Reading mutations in a minibinder against a DUF952 protein

The starting design is a helical minibinder of 63 residues, modelled with its second and third helices and its tail against the target, a DUF952 domain-containing protein.

Starting design: QSAAERLIEEFTAEVRRERSPESWIDIFLRFREKLPPSALNRLIEKFRELLREKSPNPAAYFQ

Target: MIFHIVALTDWTAAPELPYAPASLDSEGFVHCSADRATALAITEAYYRDTPGTLLTVELDEGALTSEVRREGESGGLYPHVHGPLNRGAVVRVWEVVRTPGTPATWEPWQSGDRRAPHGSEEPGAADFS

The two are predicted to dock like this:
């Protein structure tokens, strides 16, 4: 499993399309991390004070349609996804809980928008409710 | 100068020598293991200070 941190507003802005963050344009790939400890460290360092609901999307690397490369100056420790994230690769969505004075943690995310009207078999919408 | 202060100075120097956000996270994780839990907030605050020096929008690095 690999992990990607994303604001709820960005994740849900175009839910009918594969997810394509700004890093695809600026760097050519999506940043992921290989484990929970690393994702939480990134959260503490970069996202602690970011306003709004923050998610961590858990992906089955084998279900991604874009190429995953382990490259860069970290000796290949970080997965880079060279294309959009197909939503069918999502296995879980976590809410990042940031309480002052306590380490950040994850809780299962319940998507209100992703649970919009029945028949929404939202492709790959990882509705973990 | 305490041992924790020396380690945070070493951390600072290592982060400043690197250009990759992924390298900075690796350095942070390594130094977190070296420090007592009581110094963790100081390490985090120093790291966030360094990130502000290196980028006006550090969150963009992990998009």
């Amino acid at each position: 499993m690999i992990f990607h941190i994303v604001a709820l507003t960005d994740w849900t802005a175009a839910p009918e399309l594969p997810y394509a963050p700004a890093s695809l344009d600026s760097e050519g790939f999506v940043h992921c991390s290989a484990d929970r400890a690393t994702a939480l460290a990134i959260t503490e360092a970069y996202y602690r004070d970011t306003p709004g609901t923050l998610l961590t999307v858990e992906l089955d690397e084998g279900a991604l349609t874009s190429e995953v490369r382990r490259e860069g100056e970290s000796g290949g420790l970080y997965p880079h996804v060279h294309g959009p994230l197909n939503r069918g690769a999502v296995v879980r969505v976590w809410e990042v809980v940031r309480t002052p004075g306590t380490p950040a943690t994850w809780e299962p995310w319940q998507s209100g928008d992703r649970r919009a009207p029945h028949g929404s078999e939202e492709p790959g919408a990882a509705d973990f409710s | 100068q305490s041992a924790a202060e020396r380690l945070i100075e070493e951390f600072t120097a290592e982060v400043r020598r690197e250009r990759s956000p992924e390298s900075w996270i690796d350095i942070f994780l390594r130094f977190r293991e070296k420090l007592p839990p009581s110094a963790l907030n100081r390490l985090i605050e120093k790291f966030r200070e360094l990130l502000r020096e290196k980028s006006p929008n550090p969150a963009a690095y992990f998009q």

The binder's second helix sets I25, F28 and L29 around target A41, while its E22 and D26 hydrogen-bond to target H80 and Y78, respectively. On the third helix, F47 and L51 cover target A45, and R48 forms a salt bridge with target D49. In the tail, P58 and F62 meet target Y46, and Q63 pairs backbones with target H31.

Nothing here has been made or tested; structures and binding outcomes alike are computed. The starting design serves as the first lead.

Problem: What consequence do P58M and F62L together have for predicted binding?

Solution: It becomes weaker. Binder P58 rests on target Y46, and F62 fits among target H31, I42 and Y46. The variant has no reliable placement. A smaller leucine may fill that space poorly, but the two mutations cannot be judged separately.

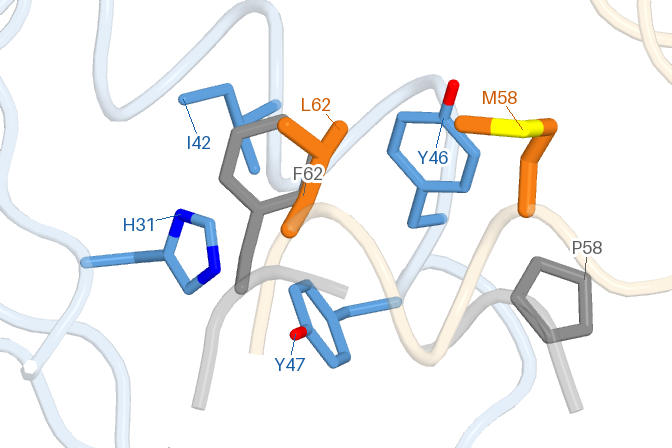
F62L and P58M near target H31, I42, Y46 and Y47, with old side chains gray, new ones orange and target residues blue. Each close-up shows one of several predicted models, with close polar atoms joined by dashes; the description keeps to bonds found in a majority of the models.

Problem: Relative to the current lead, would S23G with Y61A be expected to raise or lower binding?

Solution: Raise it greatly, and this pair is carried forward. Binder S23 only grazes target E73 and S74, and glycine makes no lasting contact here. Y61 hydrogen-bonds through its backbone to target H31, whereas A61 lies against target Y46. Binder L29, L40 and N41 gain contacts with target A37, P103 and G101, respectively, though I25 leaves target Y46. Smaller side chains may let the binder settle differently, but neither mutation earns the credit alone.

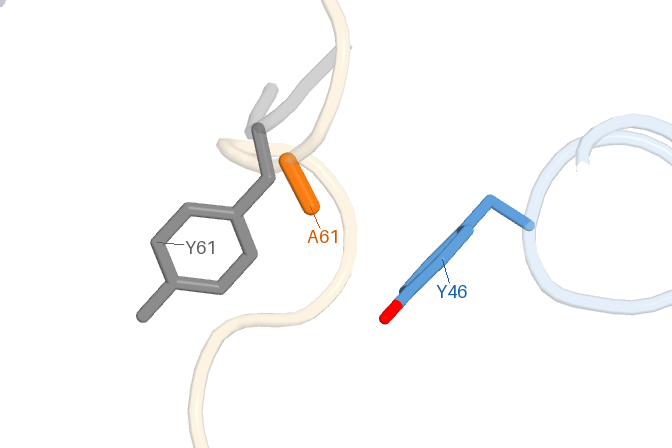
Y61A beside target Y46.

Problem: Suppose someone swaps in P21V and I25F. Is that a predicted upgrade?

Solution: No, a large downgrade. Binder P21, starting the second helix, just brushes target Y46, while I25 nestles against target A41, I42 and Y78. No convincing complex emerges. A phenyl ring may crowd that site, though losing proline could also matter.

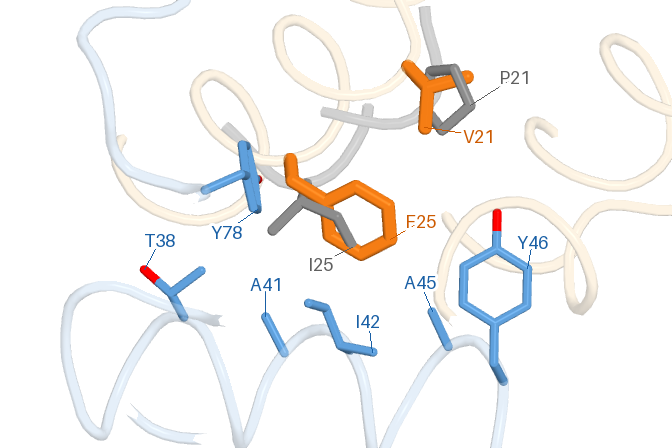
I25F and P21V with target A41, I42, Y46 and Y78 among the neighbors.

Problem: Assuming the R32W and L51M variant were built, would it beat the current lead?

Solution: Probably not; it is predicted to fall short. Binder R32 skims target A37, whereas tryptophan reaches target P103 and F128. M51 keeps leucine's contact with target A45 and adds Y46. However, binder L40, R48 and F62 lose target P103, E44 and Y78, respectively. Local gains seem to be paid for elsewhere.

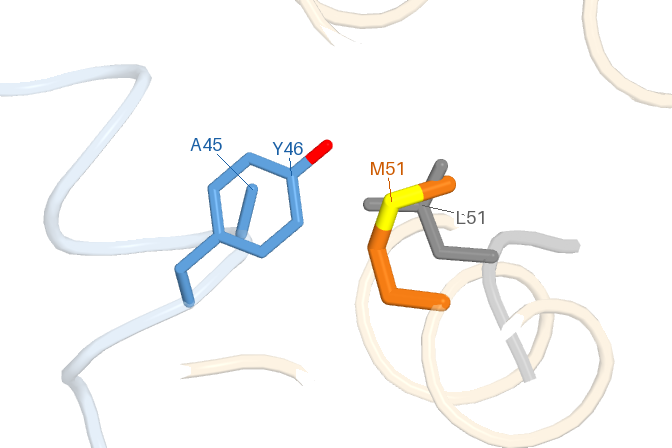
L51M beside target A45 and Y46.

Problem: What does D26V do to predicted binding?

Solution: It becomes much weaker. Binder D26 both touches and hydrogen-bonds to target Y78. Valine's side chain cannot accept a hydrogen bond, which may be why the variant finds no dependable position.

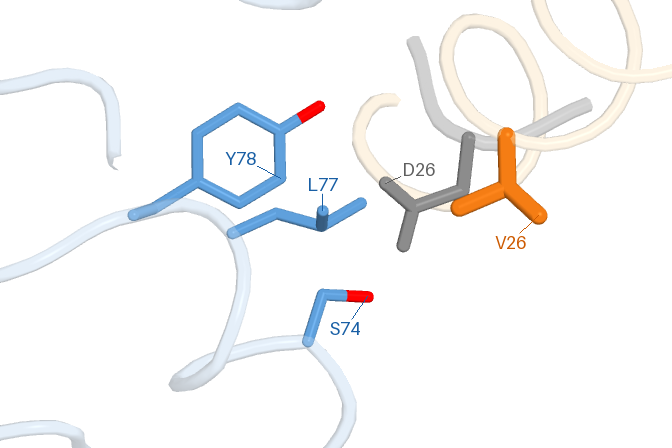
D26V near target S74, L77 and Y78.

Problem: Would I25T with D26E be expected to raise or lower binding?

Solution: Lower it sharply, with the docking left uncertain. Threonine brings a hydroxyl to the largely nonpolar site at target A41, I42 and Y78. Glutamate keeps the charge but is longer, perhaps misaligning the bond to target Y78. Either could be responsible.

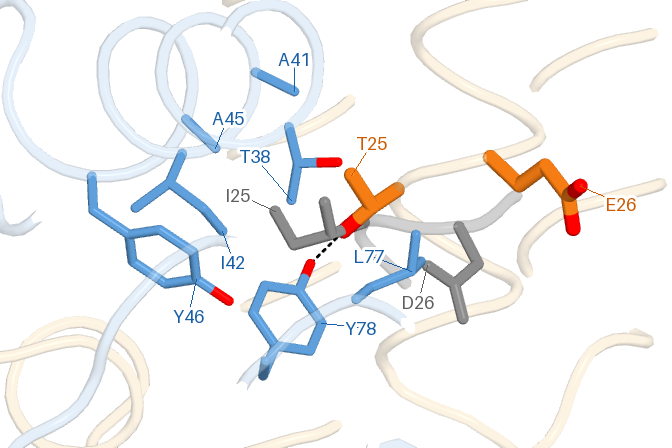
I25T and D26E with target A41, I42 and Y78 among the neighbors.

Problem: Suppose P58F goes in. Would that be an upgrade in the prediction?

Solution: No, a steep downgrade. Binder P58 sits against target Y46, and with phenylalanine there the binder cannot be placed reliably. Taken with the methionine variant, this suggests little tolerance for bulk at this point in the tail.

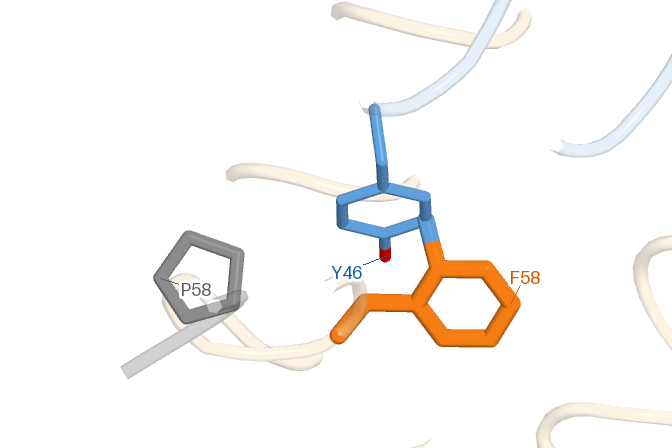
P58F beside target Y46.

Problem: If built, would the R32I variant outdo the current lead?

Solution: Probably not; it is predicted to trail far behind, with no trustworthy binding position. Binder R32, on the second helix, hardly meets target A37, so its contacts do not explain the loss.

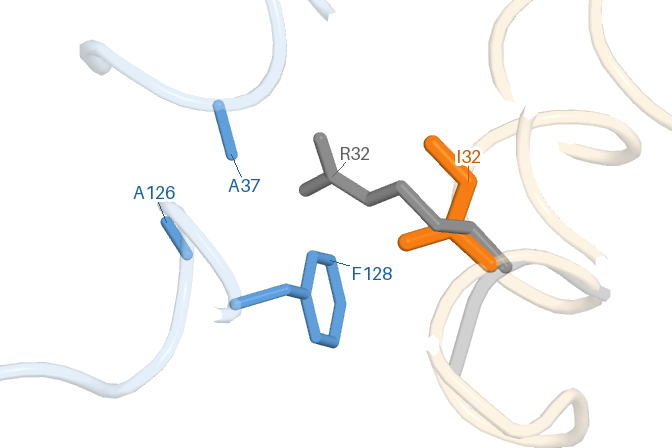
R32I, laid onto the earlier design's pose, near target A37, A126 and F128.

Problem: How does R48M affect predicted binding?

Solution: It becomes far weaker, and the placement is doubtful. Binder R48 lies against target E44 and the target's own R48, and forms a salt bridge with target D49. Methionine removes the repulsion between arginines but also the bridge, which appears to matter more.

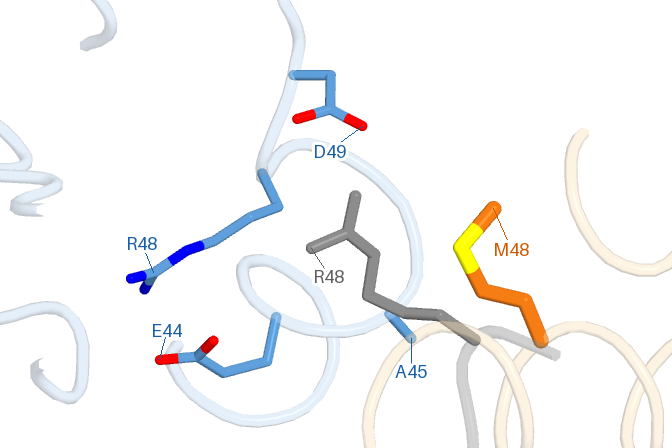
R48M among target E44, A45, R48 and D49.

Problem: Should L40D be expected to raise or lower binding?

Solution: Raise it, and this variant becomes the current lead. Binder L40, on the third helix, leans on target P103, which aspartate scarcely reaches. Binder N41 loses its bond to target G101, I44 leaves target P103, and R48 shifts from target E44 to A45. These contacts do not explain the gain, though aspartate may suit an exposed position near the start of a helix.

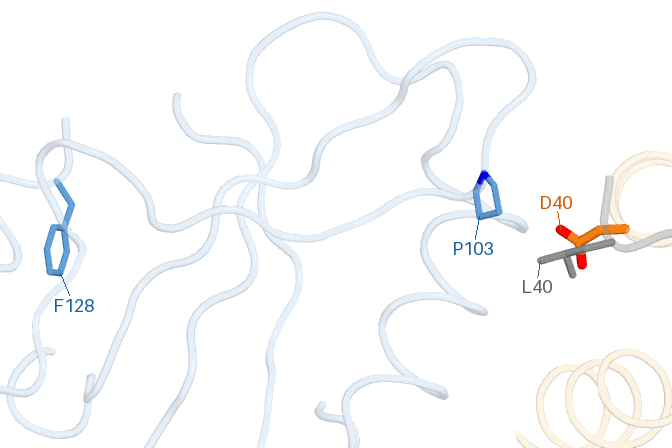
L40D near target P103 and F128.

Problem: Suppose someone introduces D26F and I44K. Is an upgrade predicted?

Solution: No, a major downgrade, with no credible docking. Phenylalanine gives up the hydrogen bond to target Y78. Binder I44 touches target E44, so lysine offers a complementary charge, but any benefit is hidden in this pair.

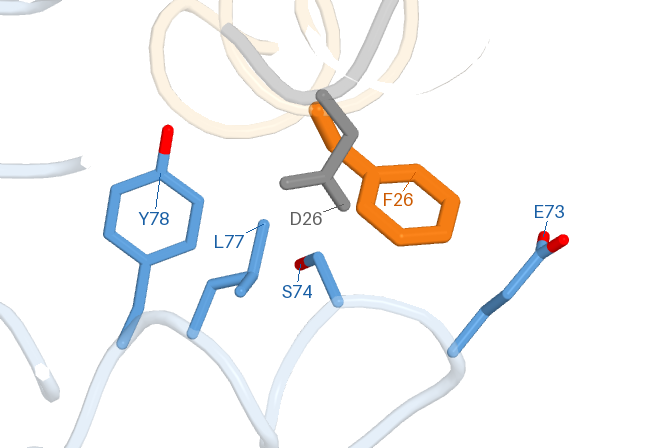
D26F near target E73, S74, L77 and Y78.

Problem: Would an E22A variant beat the current lead?

Solution: Probably not; it is predicted to fall well short. Alanine still touches target Y78 but loses glutamate's hydrogen bond to target H80. Binder D26 also releases target Y78, and F62 leaves target H31. New contacts from binder I25, N41 and R48 do not compensate, suggesting that E22 steadies the surrounding interface.

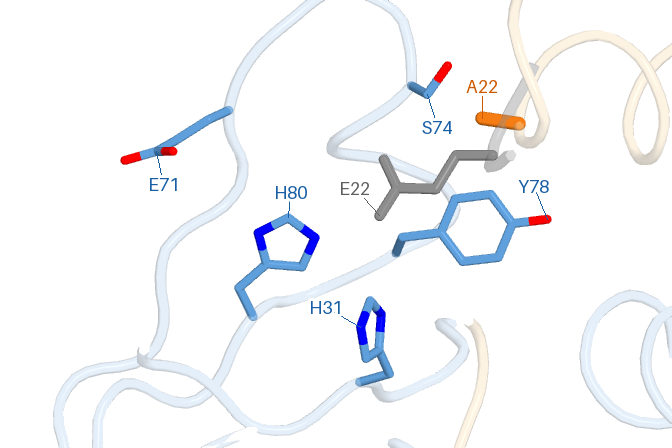
E22A with target Y78 and H80 among the neighbors.

Problem: What consequence does L29A have for predicted binding?

Solution: It becomes much weaker, with no well-defined complex. Binder L29 spans target A37, T38 and A41. These small residues form a shallow surface that alanine is probably too short to cover.

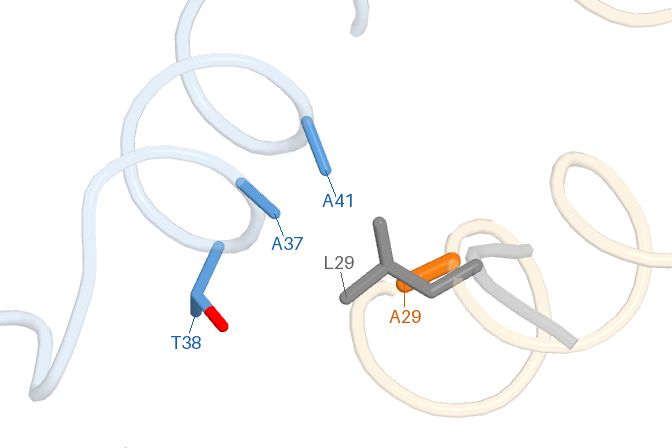
L29A facing target A37, T38 and A41.

Problem: Would S20V be expected to raise or lower binding relative to the current lead?

Solution: Lower it considerably. Binder S20, just before the second helix, hydrogen-bonds to target S74 in the current lead. Valine holds no stable contact, and the binder docks differently. The hydroxyl may help position this end of the helix.

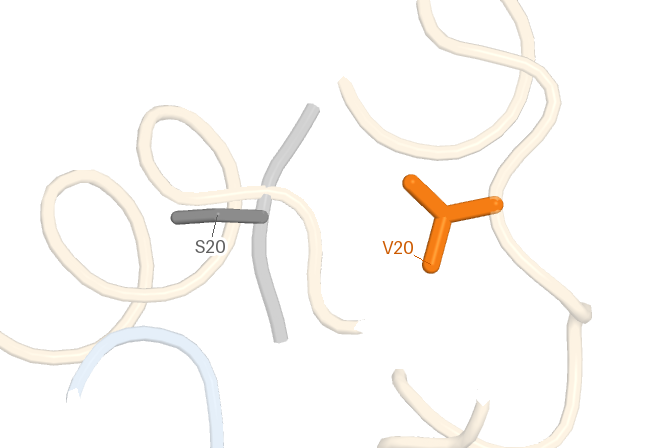
S20V, with the old binder laid onto the new pose and no target residue close enough to draw.

Problem: Suppose someone tries I25V. Would that be a predicted upgrade?

Solution: No, a large downgrade. Binder I25 touches target A41 and I42, while valine, one carbon smaller, keeps only I42. Together with the phenylalanine and threonine variants, this points to a site demanding a close fit.

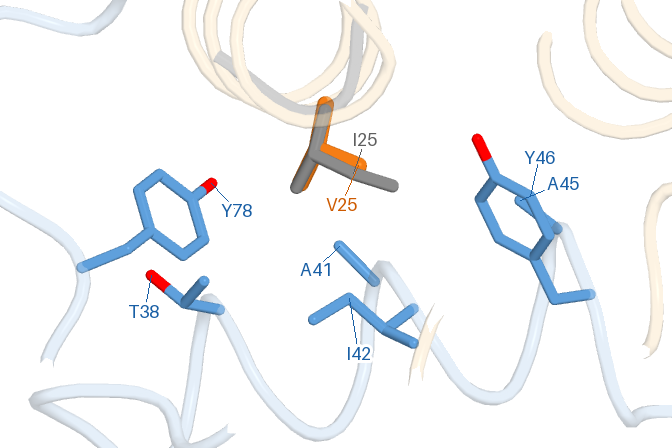
I25V with target A41, I42 and Y78 among the neighbors.

Problem: Assuming the P58S variant were built, would it surpass the current lead?

Solution: Most likely, yes; predicted binding improves, and the mutation is kept. In this lead, binder P58 no longer touches the target consistently, whereas serine meets target Y46. Binder S20 and I25 also pick up target E73 and Y78, respectively. Serine may loosen the tail without the bulk of methionine or phenylalanine.

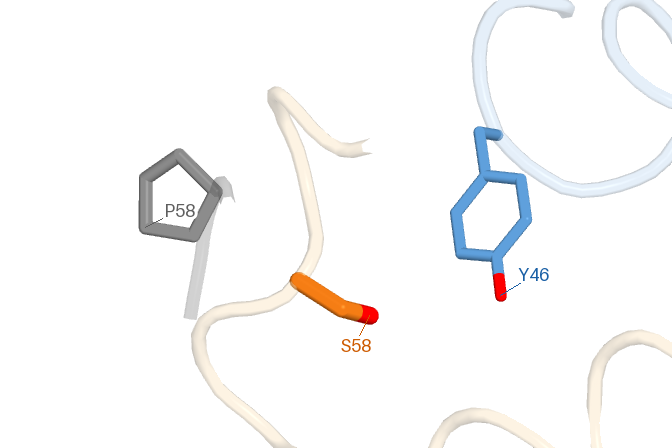
P58S beside target Y46.

Problem: What effect does Q63H have on predicted binding?

Solution: It becomes far weaker. Histidine at the binder's tip keeps the backbone bond to target S23 but loses the pairing with target H31, and binder A61 loses its backbone bond to target Y47. The ring may displace the tail, showing how a side chain can govern backbone contacts.

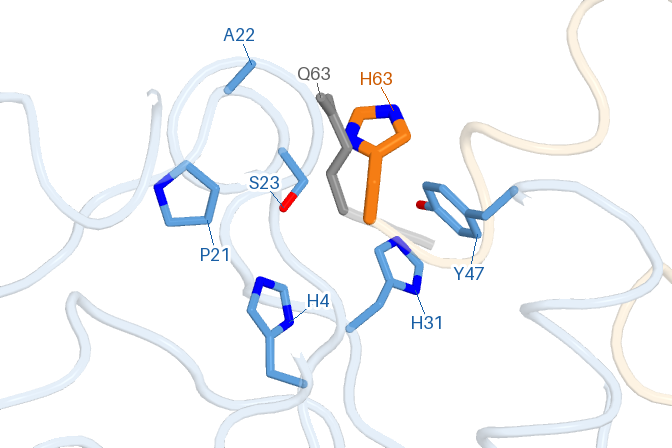
Q63H with target S23, H31 and Y47 among the neighbors.

The best design carries S23G, Y61A, L40D and P58S. It is predicted to bind far better than the start, with a confidently modelled interface.

Final design: QSAAERLIEEFTAEVRRERSPEGWIDIFLRFREKLPPSADNRLIEKFRELLREKSPNSAAAFQ

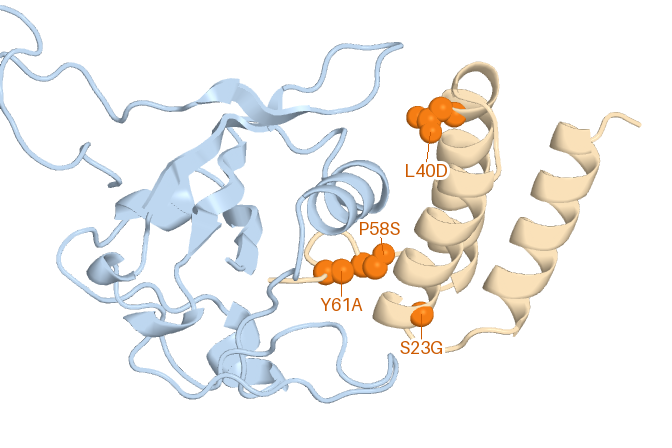
The final complex, with the target pale blue, the binder pale orange and side chains that differ from the start as orange spheres.

The predictions favor closely fitted nonpolar side chains over the target helix bearing A41 and I42: isoleucine at binder 25 and leucine at 29, with F28, F47, L51 and F62 extending the cover to target A45 and Y46. Around them they favor specific polar partners: binder E22 for target H80, D26 for target Y78 and S74, and R48 for target D49. Binder S20 and Q63 are worth keeping, the latter apparently to hold the tail's backbone against target H31.

They also favor small residues at binder 58 and, as a pair, at 23 and 61, along with aspartate at 40. The changes to avoid are shrinking I25 or L29, adding bulk at 58, and replacing those polar partners or R32 with hydrophobic residues.